The target is a type-4 uracil-DNA glycosylase from Legionellaceae, possibly a single domain of it, with the sequence: MSDVLNNYYLQTMGIEVWVMRESTPSCEKHLAALADEVASCVRCSLHKTRTQTVFSRGNPKAKLMIIGEAPGFYEDQKGQPFVGKAGLLLNKMIRSIEMTENDIYIANVLKCRPPNNRDPALEEISQCSSFLTRQIQLIKPHLILALGRFAGQFLLDKPLPLKQLRNHIHYYDNTPFIVSYHPAYLLRNPSDKKKAYIDWLAVKNFLLDYGQ

The starting binder is a nanobody of 125 residues: QVQLVESGGGLVQTGGSLRLSCAASGRTFSLGVMGWFRQAPGKEREFVSSIMFPGGRTFYANSVKGRFTISRDNAKNTVYLQMNSLKAEDTAVYYCAAAQKIPFFPNIAKNYEYWGQGTQVTVSS

This is the structural model for those sequences.
Amino acid sequence: MSDVLNNYYLQTMGIEVWVMRESTPSCEKHLAALADEVASCVRCSLHKTRTQTVFSRGNPKAKLMIIGEAPGFYEDQKGQPFVGKAGLLLNKMIRSIEMTENDIYIANVLKCRPPNNRDPALEEISQCSSFLTRQIQLIKPHLILALGRFAGQFLLDKPLPLKQLRNHIHYYDNTPFIVSYHPAYLLRNPSDKKKAYIDWLAVKNFLLDYGQ
Amino acid sequence: QVQLVESGGGLVQTGGSLRLSCAASGRTFSLGVMGWFRQAPGKEREFVSSIMFPGGRTFYANSVKGRFTISRDNAKNTVYLQMNSLKAEDTAVYYCAAAQKIPFFPNIAKNYEYWGQGTQVTVSS
């Protein structure tokens, strides 16, 4: 029976269509199904050395999606992105633009930890990145903040250095994105926190003007 | 080289409306942003509105929100500024501006690479 016929039948019985519109949106159901698919993924060799996959944290209805590179040791252990020292700095940066966990959605390009926290291999990105693409399509964020060169290069599909990725608004399909420093880099290079602050102000400014 | 040509300026009474147009012409390239700035006599040039070509996101100065609407022709490098409920303080030369790359702060004039010659808008009381 088609959805149009079902709606007609319900309306003629005096049942308001509001109940059908208030049912769980397909976004949350599809996101949960995607999380299950990621949890059992064996596409690349990283599944052999991970403790578990790292899917996301935060609010799937958030306007801001933050994209990092790959899980580290603590993320692999806890199953959540950005929960180590870099995650603590990230939380401070989120608060600096007056946002909380409910205002953001966080995910990485890779869902599995590379051994010894090495940089992701191109083959691993190629085999894993479709999960991130599907997350972006489901979350439909108003803005993406890419943290570091790998996330920025992935979204732009160009091997540009971070200097050329920063200071401009880019697009991934119809979704705008900004590239900034990864918090792990900022922990090692605190003098660049001033430059990162400019990037985060751009995020704040963009989101305040959203909805026009 | 890129040329920006404004049109649609003129004289209008308070409360009236005008529609400005800006067409980009010249060598083939993709523009990322186009927008409008204005300059009244004795004042600095100020941001009015801009539109990002990918996605169509718009930005407005607080002084014009709700009265002005920026839009674009999807088939062309052309933008329009619909100005409603005009006030005497809207009197200025209106300049079209454009850039290839989308700046973080589209309200800052130095972030724009190309500029039109301007069109006069005069709002009489």

The site lies in the target's C-terminal region. It comprises a loop from Arg166 to Ile169, strand residues including Tyr171 and Ile178, and a helix bearing Ile198, Asp199, Ala202, Asn205, Phe206 and Asp209, followed by Tyr210 and Gln212. The nanobody, numbered sequentially rather than by an antibody scheme, initially engages it through Met52, Pro54 and Arg57 of CDR2 and Lys101, Ile102 and Phe104 of CDR3. All structures and binding outcomes here are computed predictions, not experimental measurements. Each mutant is made from, and compared with, the best design so far, termed the parent.

The Thr58Ser/Phe105Leu mutant is predicted to have reduced affinity. In the parent, Thr58 of CDR2 only grazes the target's Gln212, and Phe105 of CDR3 only grazes its Asn205. Both mutations shorten a side chain, and the mutant cannot be placed reliably on the target. Such marginal contacts do not explain the loss.

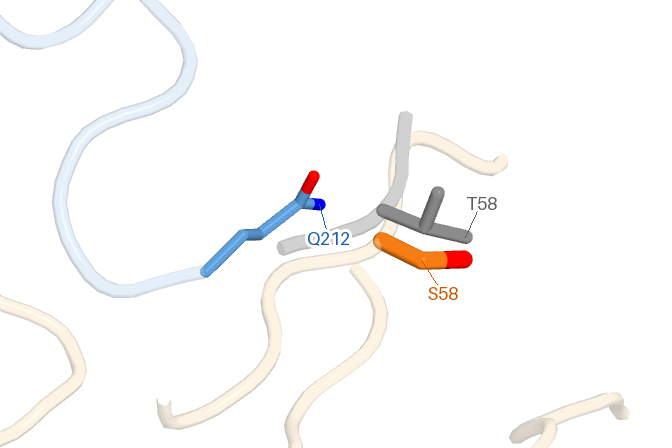
Thr58Ser beside the target's Gln212, with the old side chain in gray, the new one in orange and target residues in blue. The close-ups each come from a single predicted structure, whose polar contacts are dashed; the description keeps to bonds found in a majority of the models.

The Met52Ser/Thr58Tyr mutant is expected to bind less tightly than the parent. Met52 rests against the target's Ile169, Tyr171 and Phe206, a hydrophobic surface that a small, polar serine could hardly cover. Losing this contact is a plausible cause, but the mutant's pose is uncertain, and the bulky tyrosine at position 58 may also contribute.

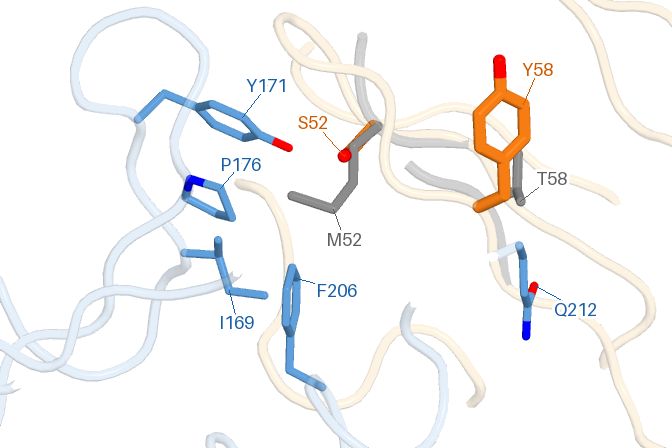
Met52Ser and Thr58Tyr superimposed on the parent's pose, with target residues including Ile169, Tyr171, Phe206 and Gln212.

With Arg57Ser and Ile102Val, the computed affinity is lower. Arg57 donates hydrogen bonds to the target backbone at Phe206 and Asp209 and lies against Phe206 and Tyr210. Ile102 pairs its backbone with that of the target's Ile169, while its side chain touches Ile169 and Tyr171. Serine lacks the reach of arginine and valine offers less nonpolar surface than isoleucine, so either could matter. No dependable pose emerges to distinguish them.

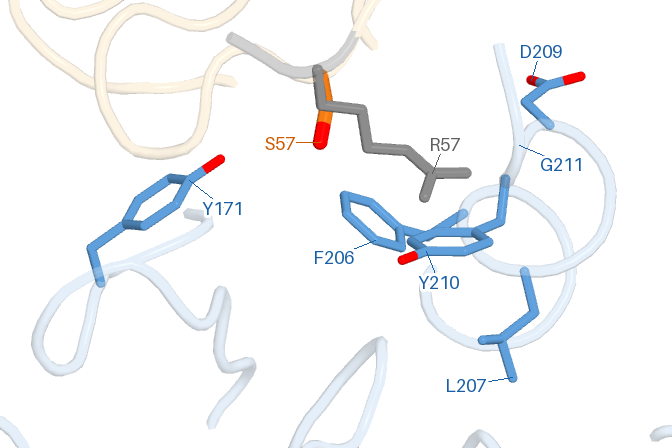
Arg57Ser overlaid on the parent's pose, near target residues including Phe206, Asp209 and Tyr210.

The Pro103Asp mutant is predicted to bind worse, and its placement is unresolved. Pro103 makes only glancing contact with the target's Ile169, but it sits between two contacting residues of CDR3. Its ring may hold the loop in shape, whereas aspartate frees the backbone and brings a charge close to a hydrophobic side chain.

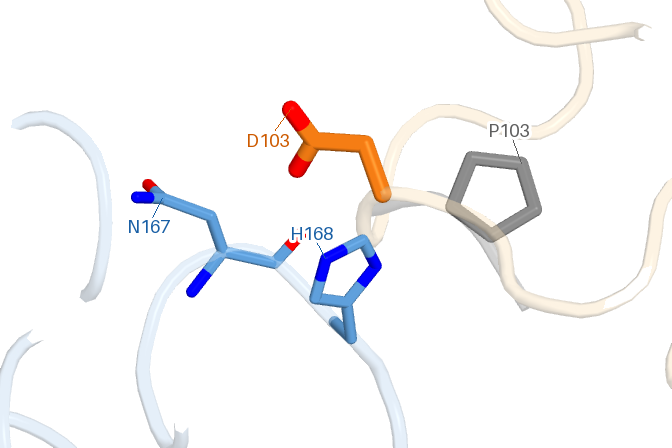
Pro103Asp mapped onto the parent's pose, beside the target's Asn167 and His168.

Next to the parent, the Gly55Arg/Phe105His mutant binds worse in the model. Gly55 of CDR2 skims the target's Tyr171 and Asn174, and Phe105 skims its Asn205. The pair introduces a long, charged side chain where there was none and a more polar ring in place of phenylalanine. Without a trustworthy pose, neither mutation can be singled out.

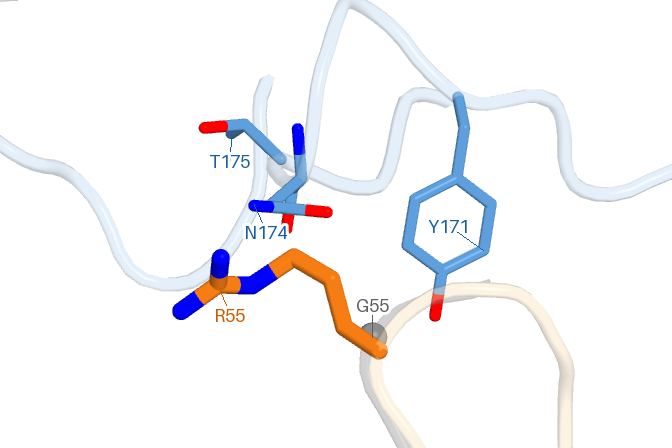
Gly55Arg superimposed on the parent's pose, with the target's Tyr171, Asn174 and Thr175.

Ile102Tyr is predicted to be an affinity-reducing mutation. The parent's isoleucine fits against the target's Ile169 and Tyr171 at the point where the two backbones pair. No convincing complex is obtained with tyrosine, which suggests that a large, rigid ring cannot occupy this space without disturbing the pairing.

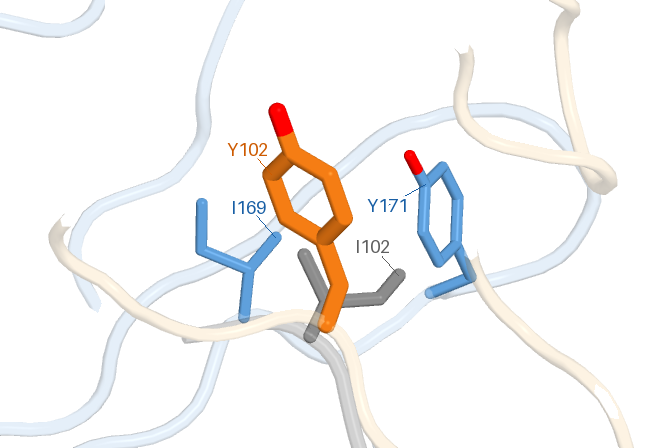
Ile102Tyr with the target's Ile169 and Tyr171.

The Phe104Tyr/Phe105Tyr mutant is expected to bind far more tightly than the parent. Phe104 lies between the target's loop and helix, touching Asn167, His168, Ile169, Ile178 and Ala202. Tyr104 keeps these contacts except for Ile169, extends to Ile198 and Asp199, and forms hydrogen bonds with Asp199 and the Asn167 backbone. Its own backbone also bonds to the target's Tyr210. Tyr105 replaces a marginal contact with a hydrogen bond to Asn205 and close contact with Asn205 and Tyr210. Elsewhere, the binder's Arg57 gains a salt bridge to Asp209, while its Met52 leaves Ile169.

The added hydroxyl groups appear to find polar partners while the rings continue to supply buried surface, although this mutant alone cannot apportion the gain between them. It becomes the parent.

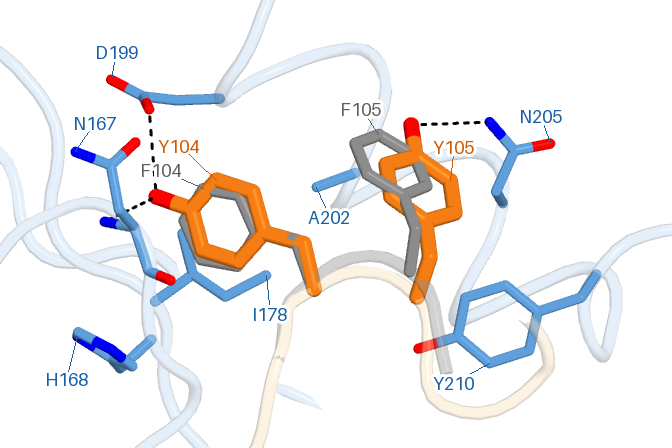
Phe104Tyr and Phe105Tyr among the target's Asn167, His168, Ile178, Asp199, Ala202, Asn205 and Tyr210.

With Lys101Gln, the computed affinity is higher. Lysine and glutamine both lie against the target's His168, so the contacts offer no clear explanation. A neutral amide, able both to donate and to accept hydrogen bonds, may be a better neighbor for histidine than a positive charge. The mutation is carried forward.

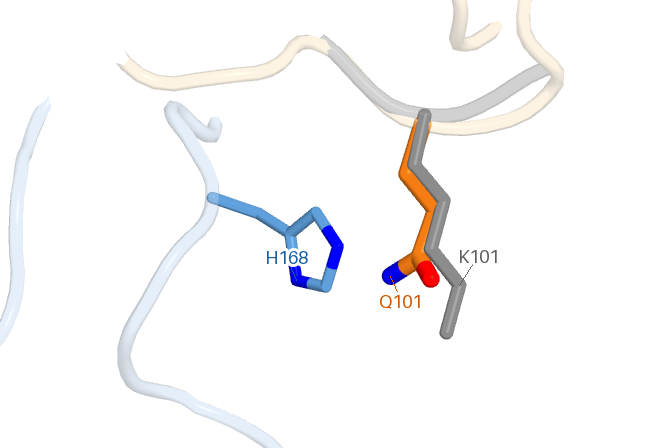
Lys101Gln beside the target's His168.

The Pro106Tyr mutant is predicted to bind about as well as the parent. In CDR3, Pro106 touches the target's Tyr210, whereas tyrosine reaches Ile169 and forms a hydrogen bond with Asp209. At the same time, the binder's Arg57 loses its salt bridge to Asp209 and shifts from Phe206 to Tyr210, and its Phe59 loses contact with Tyr210. Gains and losses seem to cancel, perhaps because Tyr106 and Arg57 compete for the same carboxylate. The parent is unchanged.

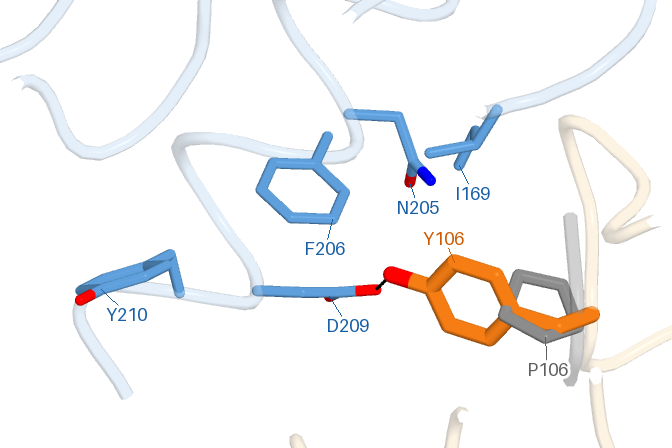
Pro106Tyr with the target's Ile169, Asn205, Phe206, Asp209 and Tyr210.

Next to the parent, the Arg57Asn/Pro106Tyr mutant binds better in the model. Tyr106 again touches the target's Ile169 and bonds to Asp209. Asn57 gives up the arginine's salt bridge and Phe206 contact and instead forms a hydrogen bond with the target's Tyr171. The binder also loses the Pro54 backbone bond to Tyr171, along with the contacts of Phe59 and the Tyr104 backbone with Tyr210.

Since Pro106Tyr alone is neutral, the predicted gain can be assigned to Arg57Asn in the presence of Tyr106. With tyrosine engaging Asp209, a shorter side chain that has its own partner is probably more useful at position 57. Both mutations enter the parent.

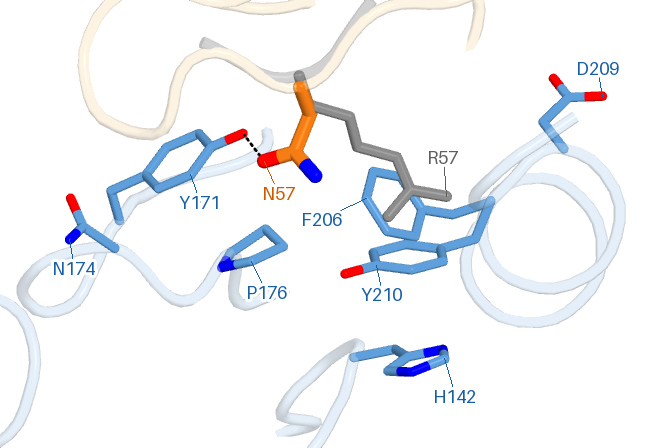
Arg57Asn with surrounding target residues, including Tyr171, Phe206, Asp209 and Tyr210.

Together, Gly55Ala and Tyr104Glu are predicted to reduce affinity sharply, and they leave the pose undetermined. Glutamate removes the ring that lies among the target's His168, Ile178, Ile198 and Ala202, and would bring a negative charge toward Asp199. This seems the likelier cause, but the methyl group added at position 55, near the target's Tyr171 and Asn174, cannot be discounted.

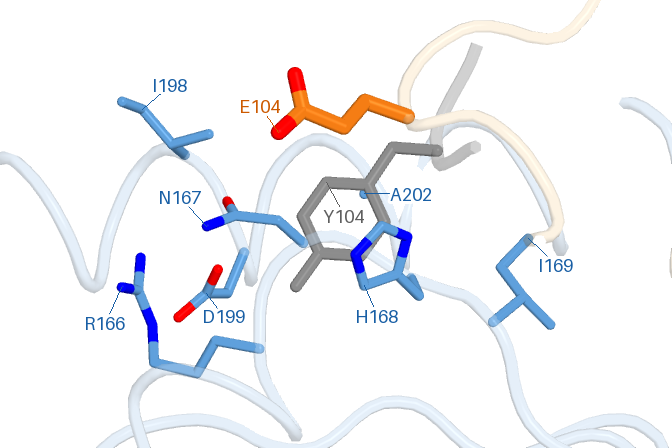
Tyr104Glu overlaid on the parent's pose, among target residues including Asn167, His168, Ile198, Asp199 and Ala202.

The Phe59Tyr/Tyr104Gln mutant is expected to bind far less tightly than the parent, and it too lacks a reliable pose. Glutamine is uncharged and can form hydrogen bonds, yet it has neither the length nor the flat surface of tyrosine, so charge repulsion may not be the only hazard at position 104. The accompanying mutation adds a hydroxyl to Phe59 of CDR2, which lies against the target's Phe206 and Asp209, and its effect is not separable.

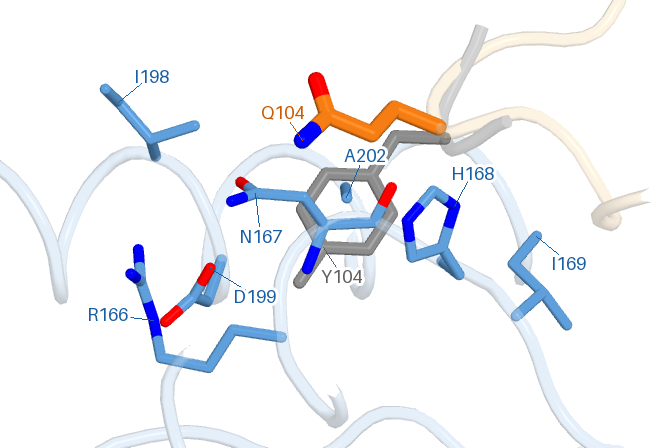
Tyr104Gln mapped onto the parent's pose, with target residues including Asn167, His168, Ile198, Asp199 and Ala202.

With the reversion Tyr104Phe, the computed affinity is lower. The ring stays in the same pocket and regains the target's Ile169, but loses contact with Ile198 and the hydrogen bonds to Asp199 and the Asn167 backbone. Because only the hydroxyl is removed, this mutant isolates its value: it probably ties the ring to both the loop and the helix of the target.

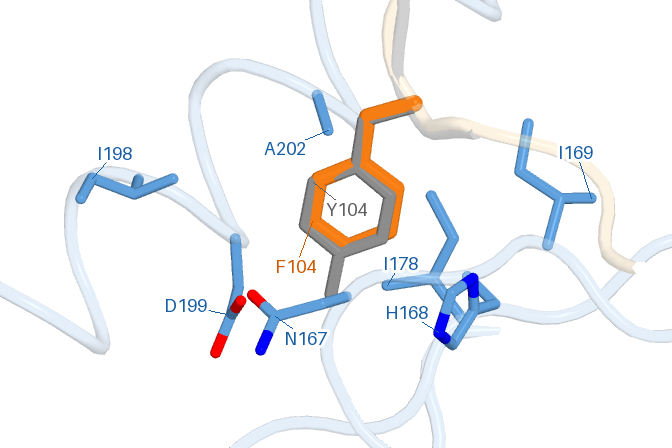
Tyr104Phe amid the target's Asn167, His168, Ile169, Ile178, Ile198, Asp199 and Ala202.

The Gly55Trp/Tyr105Trp mutant is predicted to bind much worse. Trp55 makes fuller contact with the target's Tyr171 and Asn174 than glycine does. Trp105, however, abandons the tyrosine's contact with Asn205 and only brushes Ile198 and Ala202, and a hydrogen bond that Gln101 makes to the target's His168 in the current parent disappears. Either indole could be too large for its position, and the added surface at position 55 does not rescue the pair.

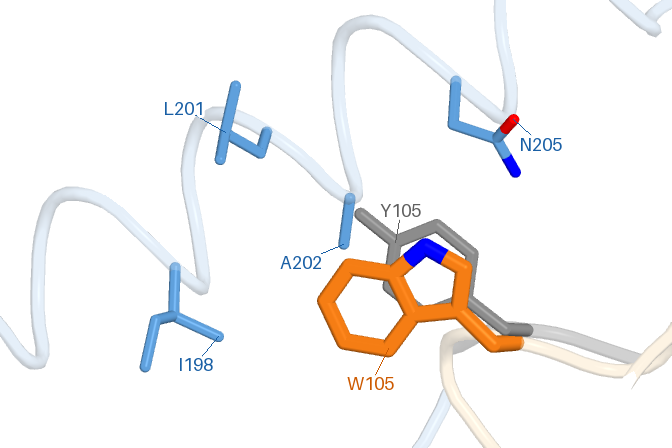
Tyr105Trp near the target's Ile198, Leu201, Ala202 and Asn205.

Next to the parent, the Gly55Arg/Tyr106Trp mutant binds worse in the model. Arg55 lies along the target's Tyr171 and Asn174 and bonds to the latter. Trp106 keeps the Ile169 contact and spreads over Phe206 and Asp209, but lacks the tyrosine's hydrogen bond to Asp209. The binder's Tyr104 backbone also gains a bond to Asn205. The new contacts apparently fail to offset the loss of the Asp209 bond, of the glycine, or of both.

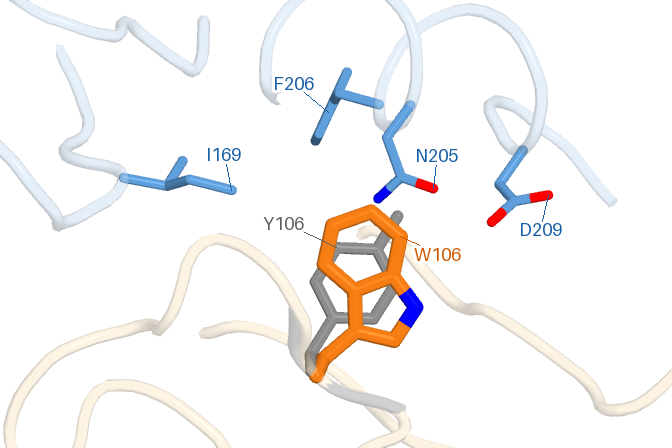
Tyr106Trp with the target's Ile169, Asn205, Phe206 and Asp209.

Gly55Thr is predicted to be an affinity-reducing mutation. Threonine sits more closely against the target's Tyr171 and Asn174, the framework residue Lys65 gains a hydrogen bond to Gln212, and Tyr106 adds contact with Asp209. These gains do not account for the outcome. Glycine may permit a backbone conformation in CDR2 that other residues adopt poorly, which would be consistent with the predicted losses in the mutants carrying alanine, arginine or tryptophan here.

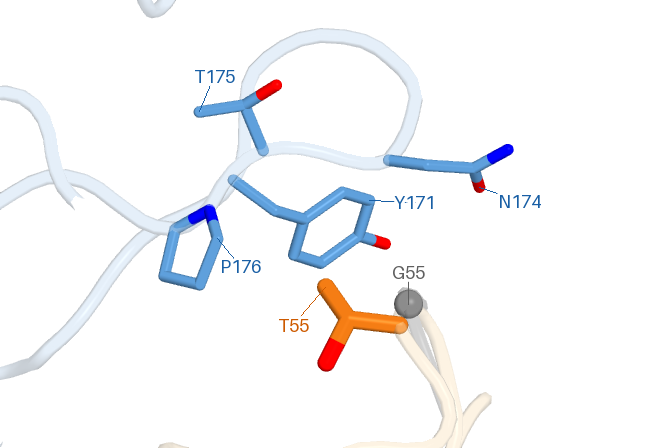
Gly55Thr beside the target's Tyr171, Asn174, Thr175 and Pro176.

The Ile102Met/Tyr104Asn mutant is expected to bind far less tightly than the parent. Met102 preserves the backbone pairing with the target's Ile169 but no longer touches Tyr171. Asn104 bonds to the target backbone at Asn167 and His168, yet does not reach Ile198 or Asp199. In the surrounding rearrangement, the binder's Met52 exchanges Phe206 for Ile169, Asn57 engages Tyr210, Gln101 loses its bond to His168, and Tyr105 leaves Asn205. Weaker attachment to the helix is a plausible cause, though either mutation may contribute.

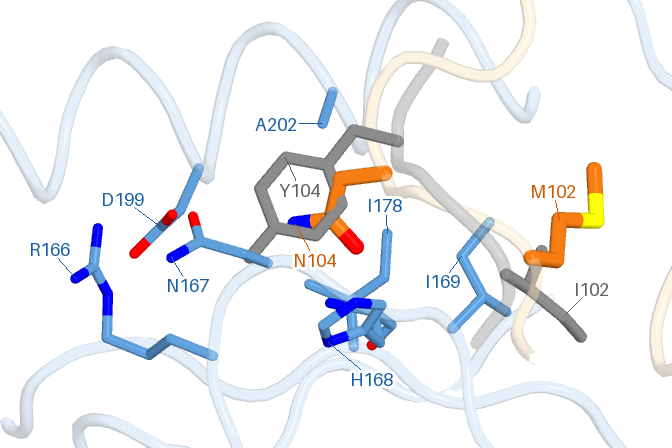
Tyr104Asn and Ile102Met with target residues including Asn167, His168, Ile169, Ile178, Asp199 and Ala202.

The best design overall carries Arg57Asn, Lys101Gln, Phe104Tyr, Phe105Tyr and Pro106Tyr. It is predicted to bind far better than the starting nanobody, and its interface is modelled with confidence. Its sequence is: QVQLVESGGGLVQTGGSLRLSCAASGRTFSLGVMGWFRQAPGKEREFVSSIMFPGGNTFYANSVKGRFTISRDNAKNTVYLQMNSLKAEDTAVYYCAAAQQIPYYYNIAKNYEYWGQGTQVTVSS

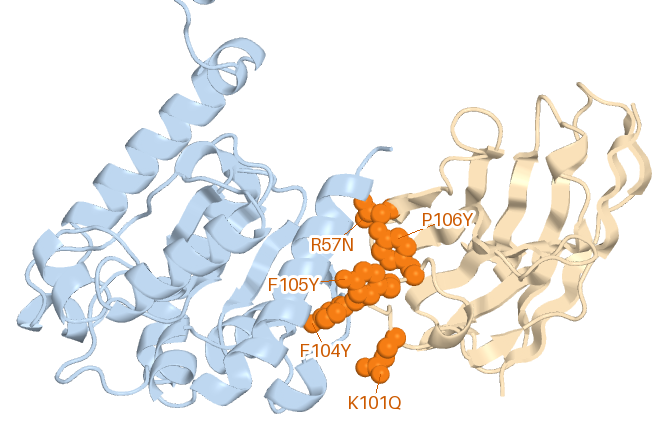
The final complex, with the target in pale blue, the binder in pale orange and the side chains that differ from the start as orange spheres.

The predictions favor a binder centered on tyrosine at position 104, whose ring fills the pocket between the target's loop and helix while it bonds to Asp199 and the Asn167 backbone. Beside it, they favor isoleucine at 102, paired with the target's Ile169, proline at 103, and glutamine over lysine at 101, against His168. Tyrosine at 105 covers Asn205, though its contribution is not isolated. Tyrosine at 106, bonded to Asp209, is favored together with asparagine at 57, bonded to Tyr171. In CDR2, the best design retains Met52 and Phe59 against the target's Phe206, and glycine at 55.

The predictions disfavor removing the hydroxyl at 104, placing tyrosine at 102 or aspartate at 103, and replacing Gly55. On the weaker evidence of paired mutations, they also argue against nonaromatic polar residues at 104, tryptophan at 105 or 106, and serine at 52. Overall, this target appears to reward nonpolar surface combined with well-placed hydrogen bonds, while additional bulk or contact alone brings no predicted benefit.